# Recognition of a BrnT family toxin by a minibinder

The target is a BrnT family toxin from Pseudomonadota, the toxic partner in a bacterial toxin–antitoxin system. The site consists of an exposed β-strand, its flanking loops and a neighbouring helical surface.

Target sequence: MEFEWDEAKRLSNFEKHGIDFVDVGDIWKRPRLDYYVIDFQHGERRVTAIGTINDDDRIVAVVYTMRDRVTRIISLRRARRYERKDYQNAFGRGT

Starting minibinder, 63 residues: MIKKIKFRLLDLPATLYISDKGEATLEIEKGNKKFVFQAPGPVKSIDEFIKIGEKKAKKFLKQ

This is the structural model for those sequences.
Amino acid sequence: MEFEWDEAKRLSNFEKHGIDFVDVGDIWKRPRLDYYVIDFQHGERRVTAIGTINDDDRIVAVVYTMRDRVTRIISLRRARRYERKDYQNAFGRGT
Amino acid sequence: MIKKIKFRLLDLPATLYISDKGEATLEIEKGNKKFVFQAPGPVKSIDEFIKIGEKKAKKFLKQ
């Protein structure tokens, strides 16, 4: 899996949320829920995924786009309560 | 093998795709929009997966 991001966004995201983009690979190695909308407008489609990172299986939300075979990370934050509940109901894991 | 099931959710056309490996995709269409909800790995319950996807679709399709 190939990832890319804007370095300034990585730094600001870490400052804001305390989660580093470099850990994002865990999300693709573990169960996740993806969702997006297709509305026939051209342009970059953004996907939201709910997955987990780190040794404590922390539930997080990532926003990304696909460019050919490269996954571009836009934001990464802790999941909200309802997102954590959805993930736990779907997979029976995560904190 | 992928199973494709057509039905209705939120009074809208919906399609569920399920693979032999337990991967699931739910699509819900409204006008010229399509909401897509996926689990690329196995879920504990397809019924729970559909329930979660329906709730998210309400938010993103403004039901």

All structures and binding changes described here are computed predictions, not measurements.

In the starting complex, the binder's fourth strand runs antiparallel to the target strand, with binder K34, V36 and Q38 forming backbone hydrogen bonds to target I38, Y36 and D34, respectively. The binder's following loop passes target R32, A90 and F91, and its helix lies over target D86 and Y35. Each trial applies mutations to the incumbent, the best design so far, and they are carried forward only if the prediction improves.

## The paired strand and its flanking loops

Trial 1 is N32→Y + K34→G. The binder's loop residue N32 rests against target F40, while strand residue K34 meets target I38 with both backbone and side chain. The predicted affinity conferred by the pair trails that of the incumbent. The tyrosine only grazes the target, and the glycine keeps the hydrogen bond but loses the packing. Glycine's missing side chain and poor strand propensity are plausible costs, though neither mutation is tested alone.

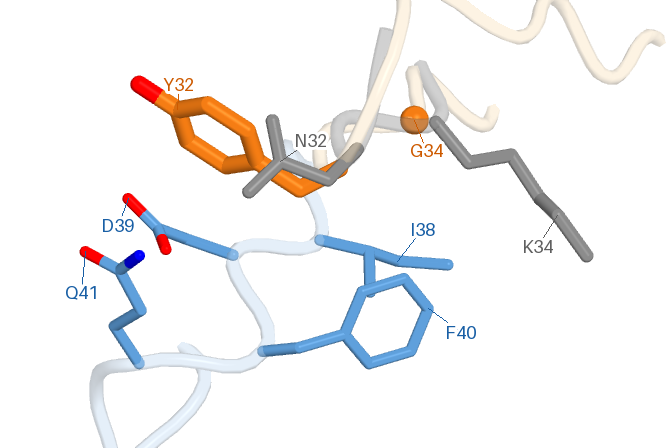
N32→Y + K34→G beside target I38, D39, F40 and Q41, with old side chains gray, new ones orange and target residues blue. The close-ups each come from a single predicted structure, whose polar contacts are dashed; the text goes by what most predictions agree on, which may be fewer bonds.

Trial 2 makes K34→I + F35→Y + F49→N. On the binder's strand, K34 touches target I38 and F35 touches target Y35; from the helix, F49 reaches target L33. With these mutations, affinity will probably decrease sharply. The variant cannot be placed reliably on the target, so its contacts are unknown. One possibility is that a small polar residue at 49 undermines the hydrophobic packing that supports the binder's helix.

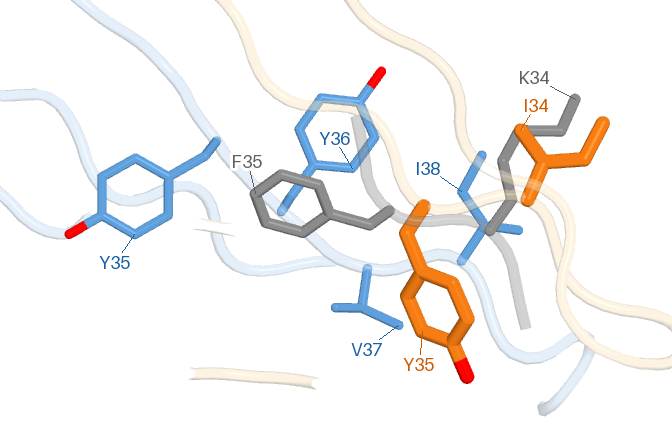
K34→I + F35→Y laid onto the incumbent's pose, with target Y35, Y36, V37 and I38.

Trial 3 is K44→Y + I52→L. Binder K44, in the loop, bonds to the backbone of target A90 and leans on F91, while helix residue I52 sits against target D86, N89 and A90. Following the exchange, the modelled complex is far less stable. Both positions keep their partners, and binder Q38 adds packing against target D34, so the contacts do not explain the loss. Side-chain shape may matter at 52, since leucine branches farther from the backbone than isoleucine.

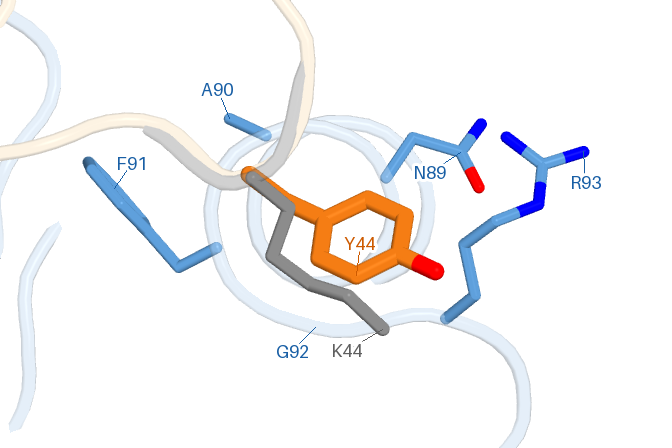
K44→Y with target N89, A90, F91, G92 and R93.

Trial 4 combines K33→I + G41→A + P42→V. The binder's strand residue K33 lies against target V37, and loop residues G41 and P42 only skim target F91. The expected affinity roughly equals that of the incumbent, which stays. Isoleucine preserves the V37 contact, alanine reaches target P31, and valine remains peripheral. These positions appear to tolerate nonpolar substitutions without profiting from them.

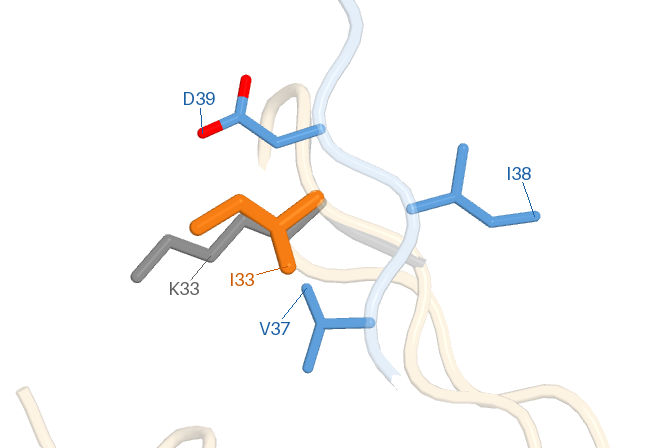
K33→I with target V37, I38 and D39.

## Where strand and helix meet target Y35

Trial 5 is F35→I + V36→T + F60→M. Binder F35 and helix residue F60 both touch target Y35, with F60 also covering V37. Binder V36 lies against target Y36 and I38. With this set, affinity is expected to fall steeply. The new residues at 35 and 60 make only glancing contact, and threonine keeps its backbone bond and packing with Y36 but loses I38. Thinning the hydrophobic contact on both faces of the paired strands is the likely cause.

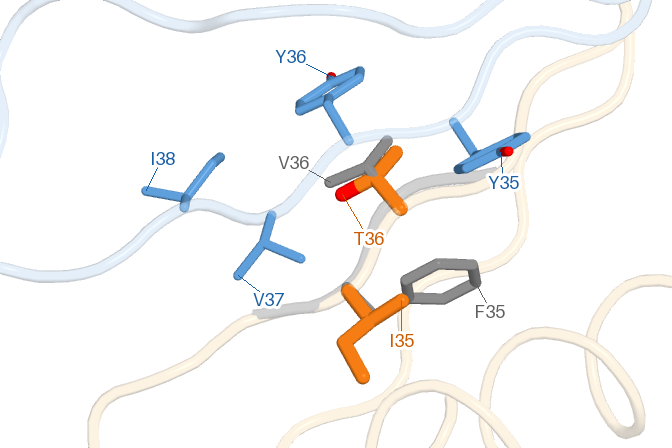
F35→I + V36→T with target Y35, Y36, V37 and I38.

Trial 6 places E48→R + K56→R in the binder's helix. E48 is at the margin of target N89, while K56 lies along target Y35 and forms a salt bridge with D86. Following these mutations, the predicted complex is less stable. R48 stays marginal, and R56 keeps the salt bridge but trades target Y35 for Y82. This suggests that covering Y35 matters at 56, and that conserving charge is not enough.

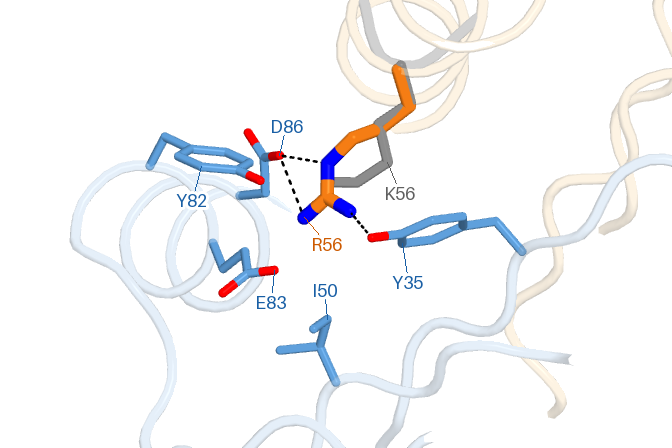
K56→R among target Y35, I50, Y82, E83 and D86.

Trial 7 is N32→Q + F35→H + V36→A. Binder N32 touches target F40, binder F35 touches target Y35, and binder V36 spans target Y36 and I38. The computed affinity trails far behind that of the incumbent. No dependable binding geometry emerges. A more polar ring at 35 and a smaller, poorer strand former at 36 could together weaken the central pairing.

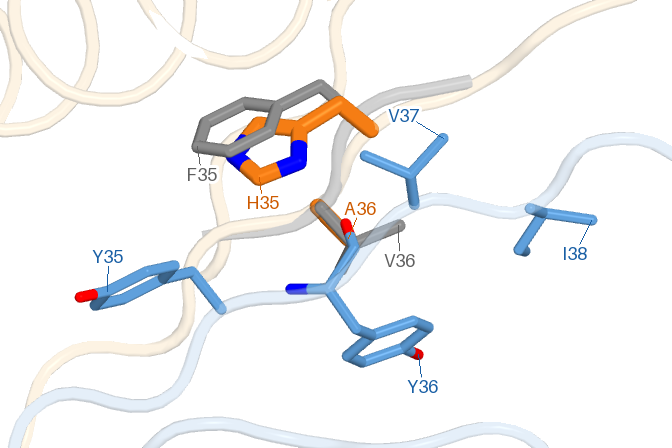
F35→H + V36→A laid onto the incumbent's pose, with target Y35, Y36, V37 and I38.

Trial 8, F35→L + K56→L, changes two binder residues that touch target Y35, with the lysine also bridging to target D86. With both leucines in place, affinity will probably stay about level, and the incumbent is retained. Each leucine contacts Y35, and the salt bridge disappears. Aliphatic packing apparently can stand in for both the ring and the charge, although opposing effects could be cancelling.

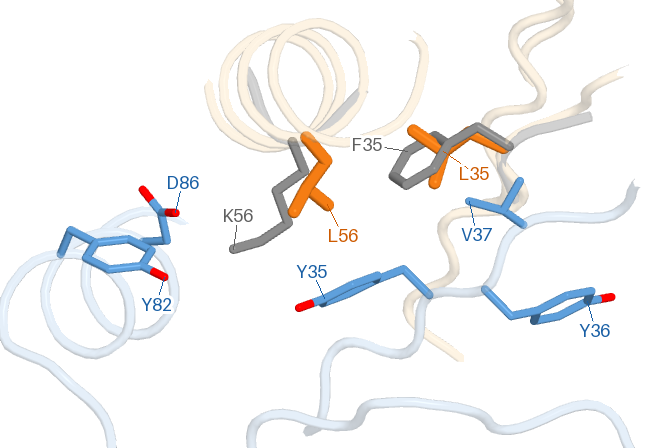
F35→L + K56→L with target Y35, Y36, V37, Y82 and D86.

Trial 9 is K34→M + K44→F + F60→T. The old binder residues meet, respectively, target I38, target A90 and F91, and target Y35 and V37. Following these mutations, the modelled complex is about equally stable, so none is kept. Methionine preserves the I38 contacts, phenylalanine retains the loop's contacts and adds target G92, and threonine merely brushes V37. Positive charge seems dispensable at 34 and 44. The packing lost at 60 is either minor or offset by the other changes.

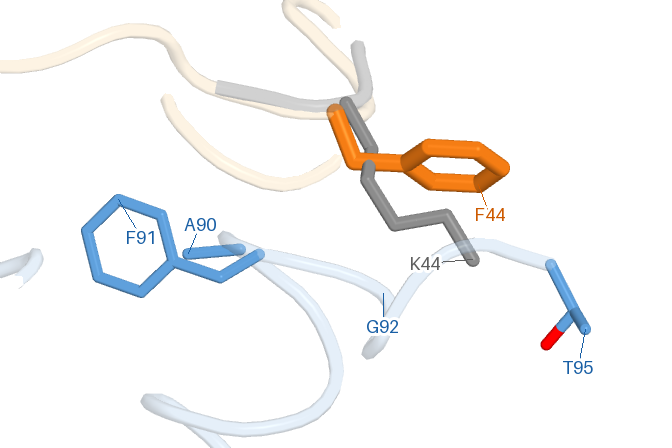
K44→F with target A90, F91, G92 and T95.

Trial 10 makes K55→H + K56→L + F60→H along the binder's helix. Both lysines form salt bridges with target D86, K56 and F60 touch target Y35, and F60 also reaches V37. The predicted affinity conferred by this set exceeds that of the incumbent, and all three mutations are carried forward.

H55 now lies against target Y82, as does binder K59. L56 covers target Y35, and H60 both touches that tyrosine and hydrogen-bonds to it. Meanwhile, binder A39 loses target F91 and binder F49 loses target L33. Engaging the tyrosines may be worth more than salt bridges, which often contribute little when exposed to water. K56→L brought no net gain alongside F35→L, which hints at a role for the histidines without isolating either.

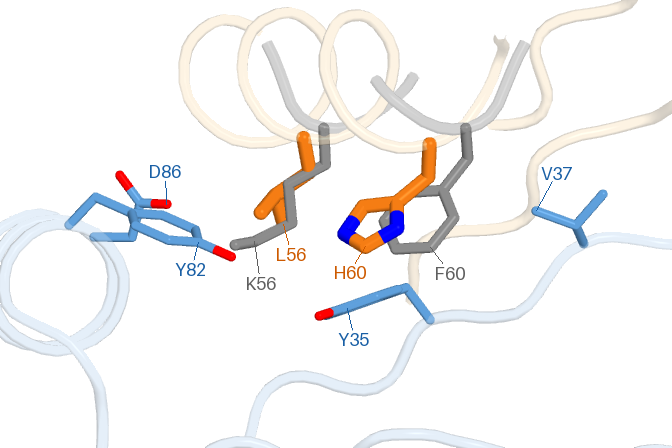
K56→L + F60→H with target Y35, V37, Y82 and D86.

## The surface around target L33, D86 and F91

Trial 11 is A39→K + P42→K + V43→R. Binder A39 ends the strand near target R32 and L33; in the loop, P42 skims target F91 and V43 rests on it. With these substitutions, affinity will probably drop a long way. The prediction settles on no reliable arrangement. Long, positively charged side chains would plausibly be crowded here, repelled by R32 and poorly matched to nonpolar L33 and F91.

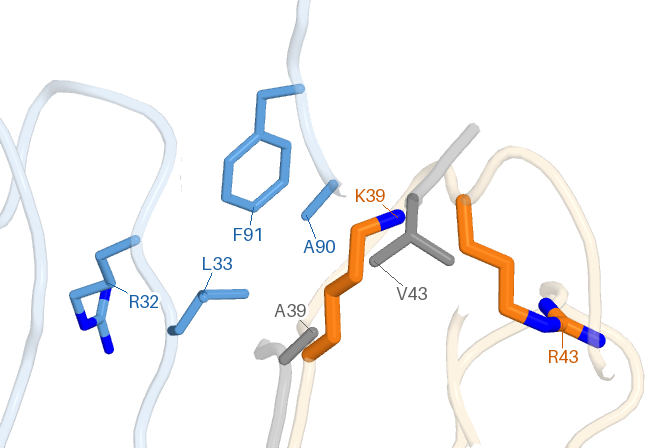
A39→K + V43→R with target R32, L33, A90 and F91.

Trial 12 combines K33→N + F37→K + H55→Y. Binder K33 touches target V37, strand residue F37 lies against target L33 and Y35, and H55 meets target Y82. Following the change, the predicted complex is much less stable. The binder shifts: N33 bonds to the backbone of target Q41, K37 touches target Y35 and bridges to D86, and Y55 finds no lasting partner. Binder V36, P40 and V43 lose their packing with target I38, R32 and F91. A charge introduced into this hydrophobic patch may pull the interface out of alignment, at a cost the new polar bonds cannot repay.

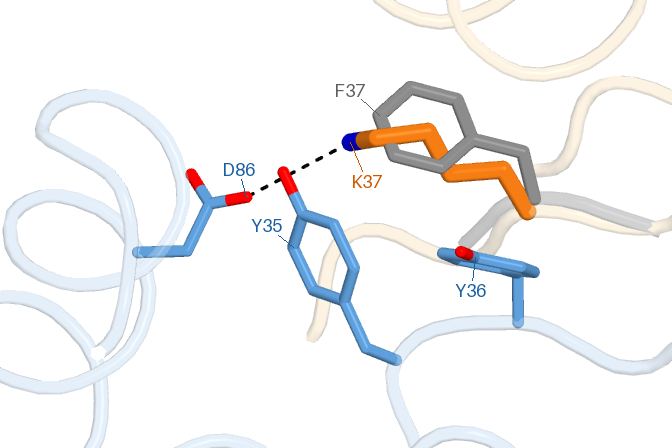
F37→K with target Y35, Y36 and D86, the old binder laid onto the new pose.

Trial 13 is I52→V + L56→M. In the incumbent's helix, I52 contacts target D86 and A90, and L56 covers target Y35. The computed affinity of the variant trails that of the incumbent. Methionine keeps Y35 and adds D86, and binder F49 regains target L33, but valine and binder K44 both lose packing against A90. The shorter side chain at 52 may loosen the fit to the target's helical surface.

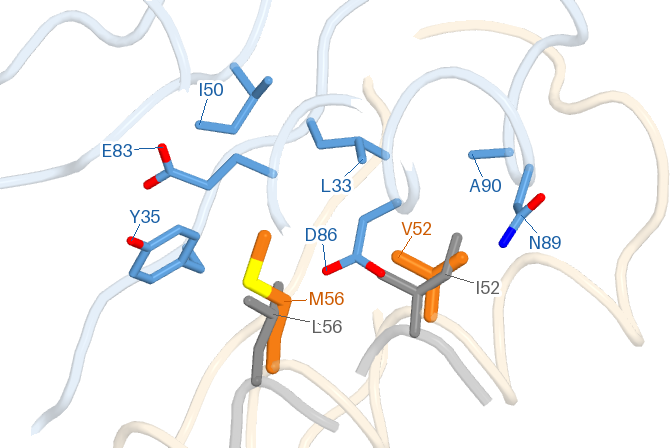
I52→V + L56→M with target L33, Y35, D86, N89 and A90.

Trial 14 makes F37→V + K59→I. Binder F37 touches target L33 and Y35, and helix residue K59 touches target Y82. With this pair, affinity is expected to stay roughly put, and the incumbent stands. Valine keeps Y35 but not L33, isoleucine keeps Y82, and binder A39 and F49 regain target F91 and L33. Read alongside trial 12, this suggests that position 37 accepts a smaller nonpolar group more readily than a charge, perhaps because its neighbours compensate.

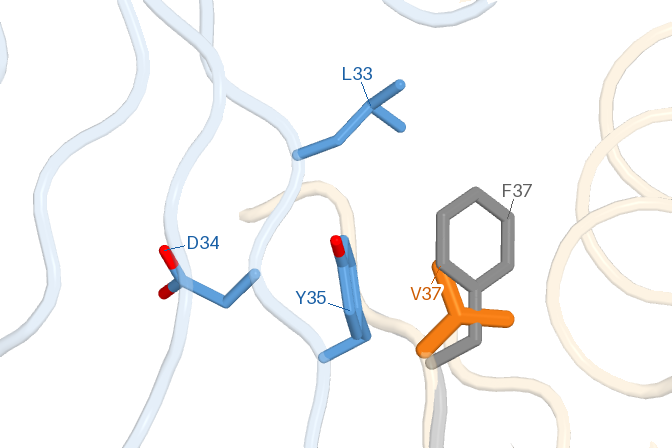
F37→V with target L33, D34 and Y35.

## The strand's end and the turn into the helix

Trial 15 is P40→G + H60→W. Binder P40, just beyond the strand, rests on target R32, while H60 touches and hydrogen-bonds to target Y35. Following these mutations, the modelled complex is more stable, and the variant becomes the incumbent.

G40 forms a backbone hydrogen bond with R32, and W60 lies on target V37. Binder A39 gains contact with target F91 as V43 loses it, and binder K44 loses packing against target A90. Proline has no amide hydrogen and restricts the backbone, so glycine plausibly lets the strand pairing extend. The tryptophan's broad ring may also contribute, and the two effects cannot be separated.

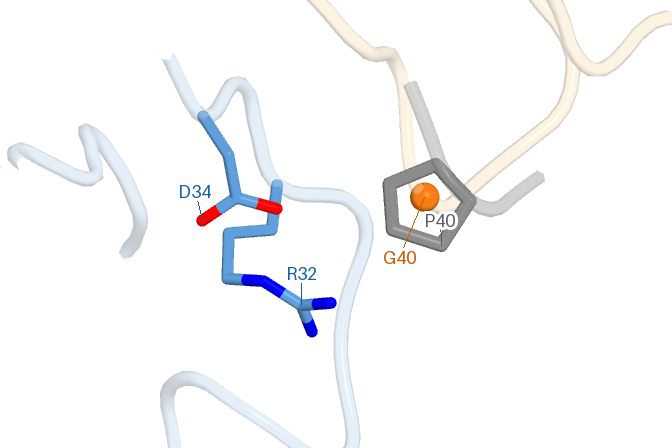
P40→G with target R32 and D34.

Trial 16 is K44→L + I52→F. Binder K44 bonds to the backbone of target A90 and touches F91 and G92, while binder I52 meets target D86 and A90. The predicted affinity falls short of the incumbent's. Leucine keeps the backbone bond and F91 but loses G92. Phenylalanine leaves A90 and contacts target L33, I50, D86 and Y87. Binder V43 and F49 regain contacts, but binder F35 loses target Y35 and binder F37 loses target L33. The bulky ring seems to win its new partners at the expense of the strand's packing.

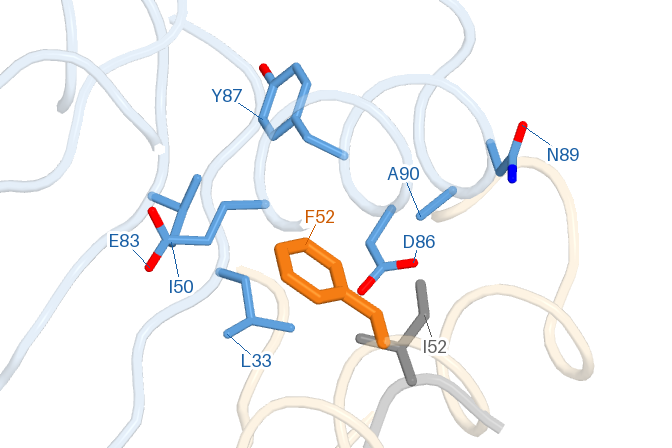
I52→F among target L33, I50, D86, Y87 and A90.

Trial 17 combines F35→L + Q38→I + V43→I. Binder F35 touches target Y35, Q38 pairs with the backbone of target D34, and V43 has only faint contact with target A90 and F91. With these mutations, affinity will probably be little changed, and they are not adopted. The isoleucine at 38 keeps the backbone bond, and the one at 43 stays peripheral. The leucine only brushes the target strand and binder K33 loses target V37, while binder K59 gains a hydrogen bond to target Y82. Position 38 appears to act mainly through its backbone, and the other small changes may balance out.

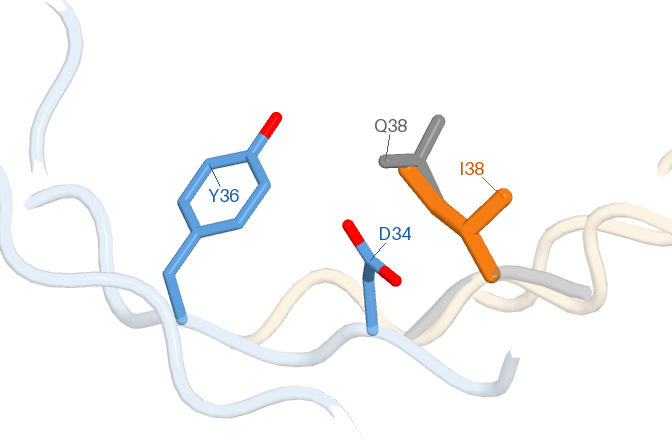
Q38→I with target D34 and Y36.

## The interface as a whole

The best design overall comes from trial 15. It carries P40→G + K55→H + K56→L + F60→W relative to the starting binder and is predicted to bind more strongly.

Final sequence: MIKKIKFRLLDLPATLYISDKGEATLEIEKGNKKFVFQAGGPVKSIDEFIKIGEHLAKKWLKQ

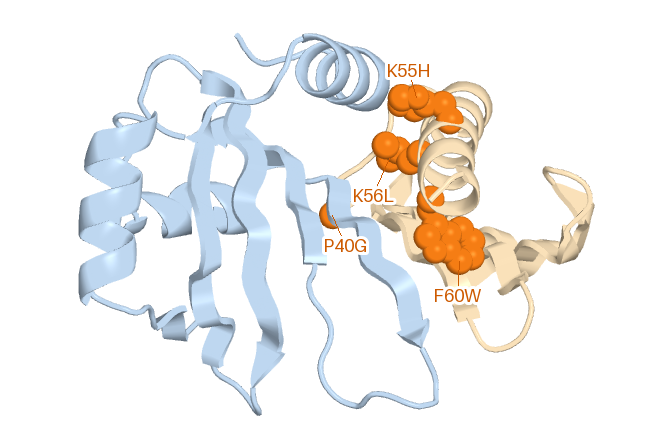
The final complex, with the target pale blue, the binder pale orange and side chains that differ from the start as orange spheres.

The predictions favor a binder that pairs along the target's exposed strand, with backbone bonds from positions 34, 36, 38 and 40 to target I38, Y36, D34 and R32, and from 44 to target A90. Glycine suits 40, whereas 34 and 36 appear to need side chains that reach I38, such as lysine or methionine at 34 and valine at 36. Positions 35 and 37 do best with nonpolar groups near target Y35: phenylalanine serves at both, with leucine tolerated at 35 and valine at 37.

On the binder's helix, the favored arrangement has isoleucine at 52 against target D86 and A90, and histidine at 55 touching target Y82 and hydrogen-bonding to D86. Leucine at 56 covers target Y35, lysine or isoleucine at 59 meets Y82, and tryptophan at 60 covers V37. Salt bridges to D86 appear optional.

The predictions disfavor combinations that strip packing from 34 or 36, put polar or charged groups at 35, 37 or 49, cluster positive charge across 39 to 43, or reshape the isoleucine at 52. Because every mutation comes in company with others, each of these preferences remains an inference.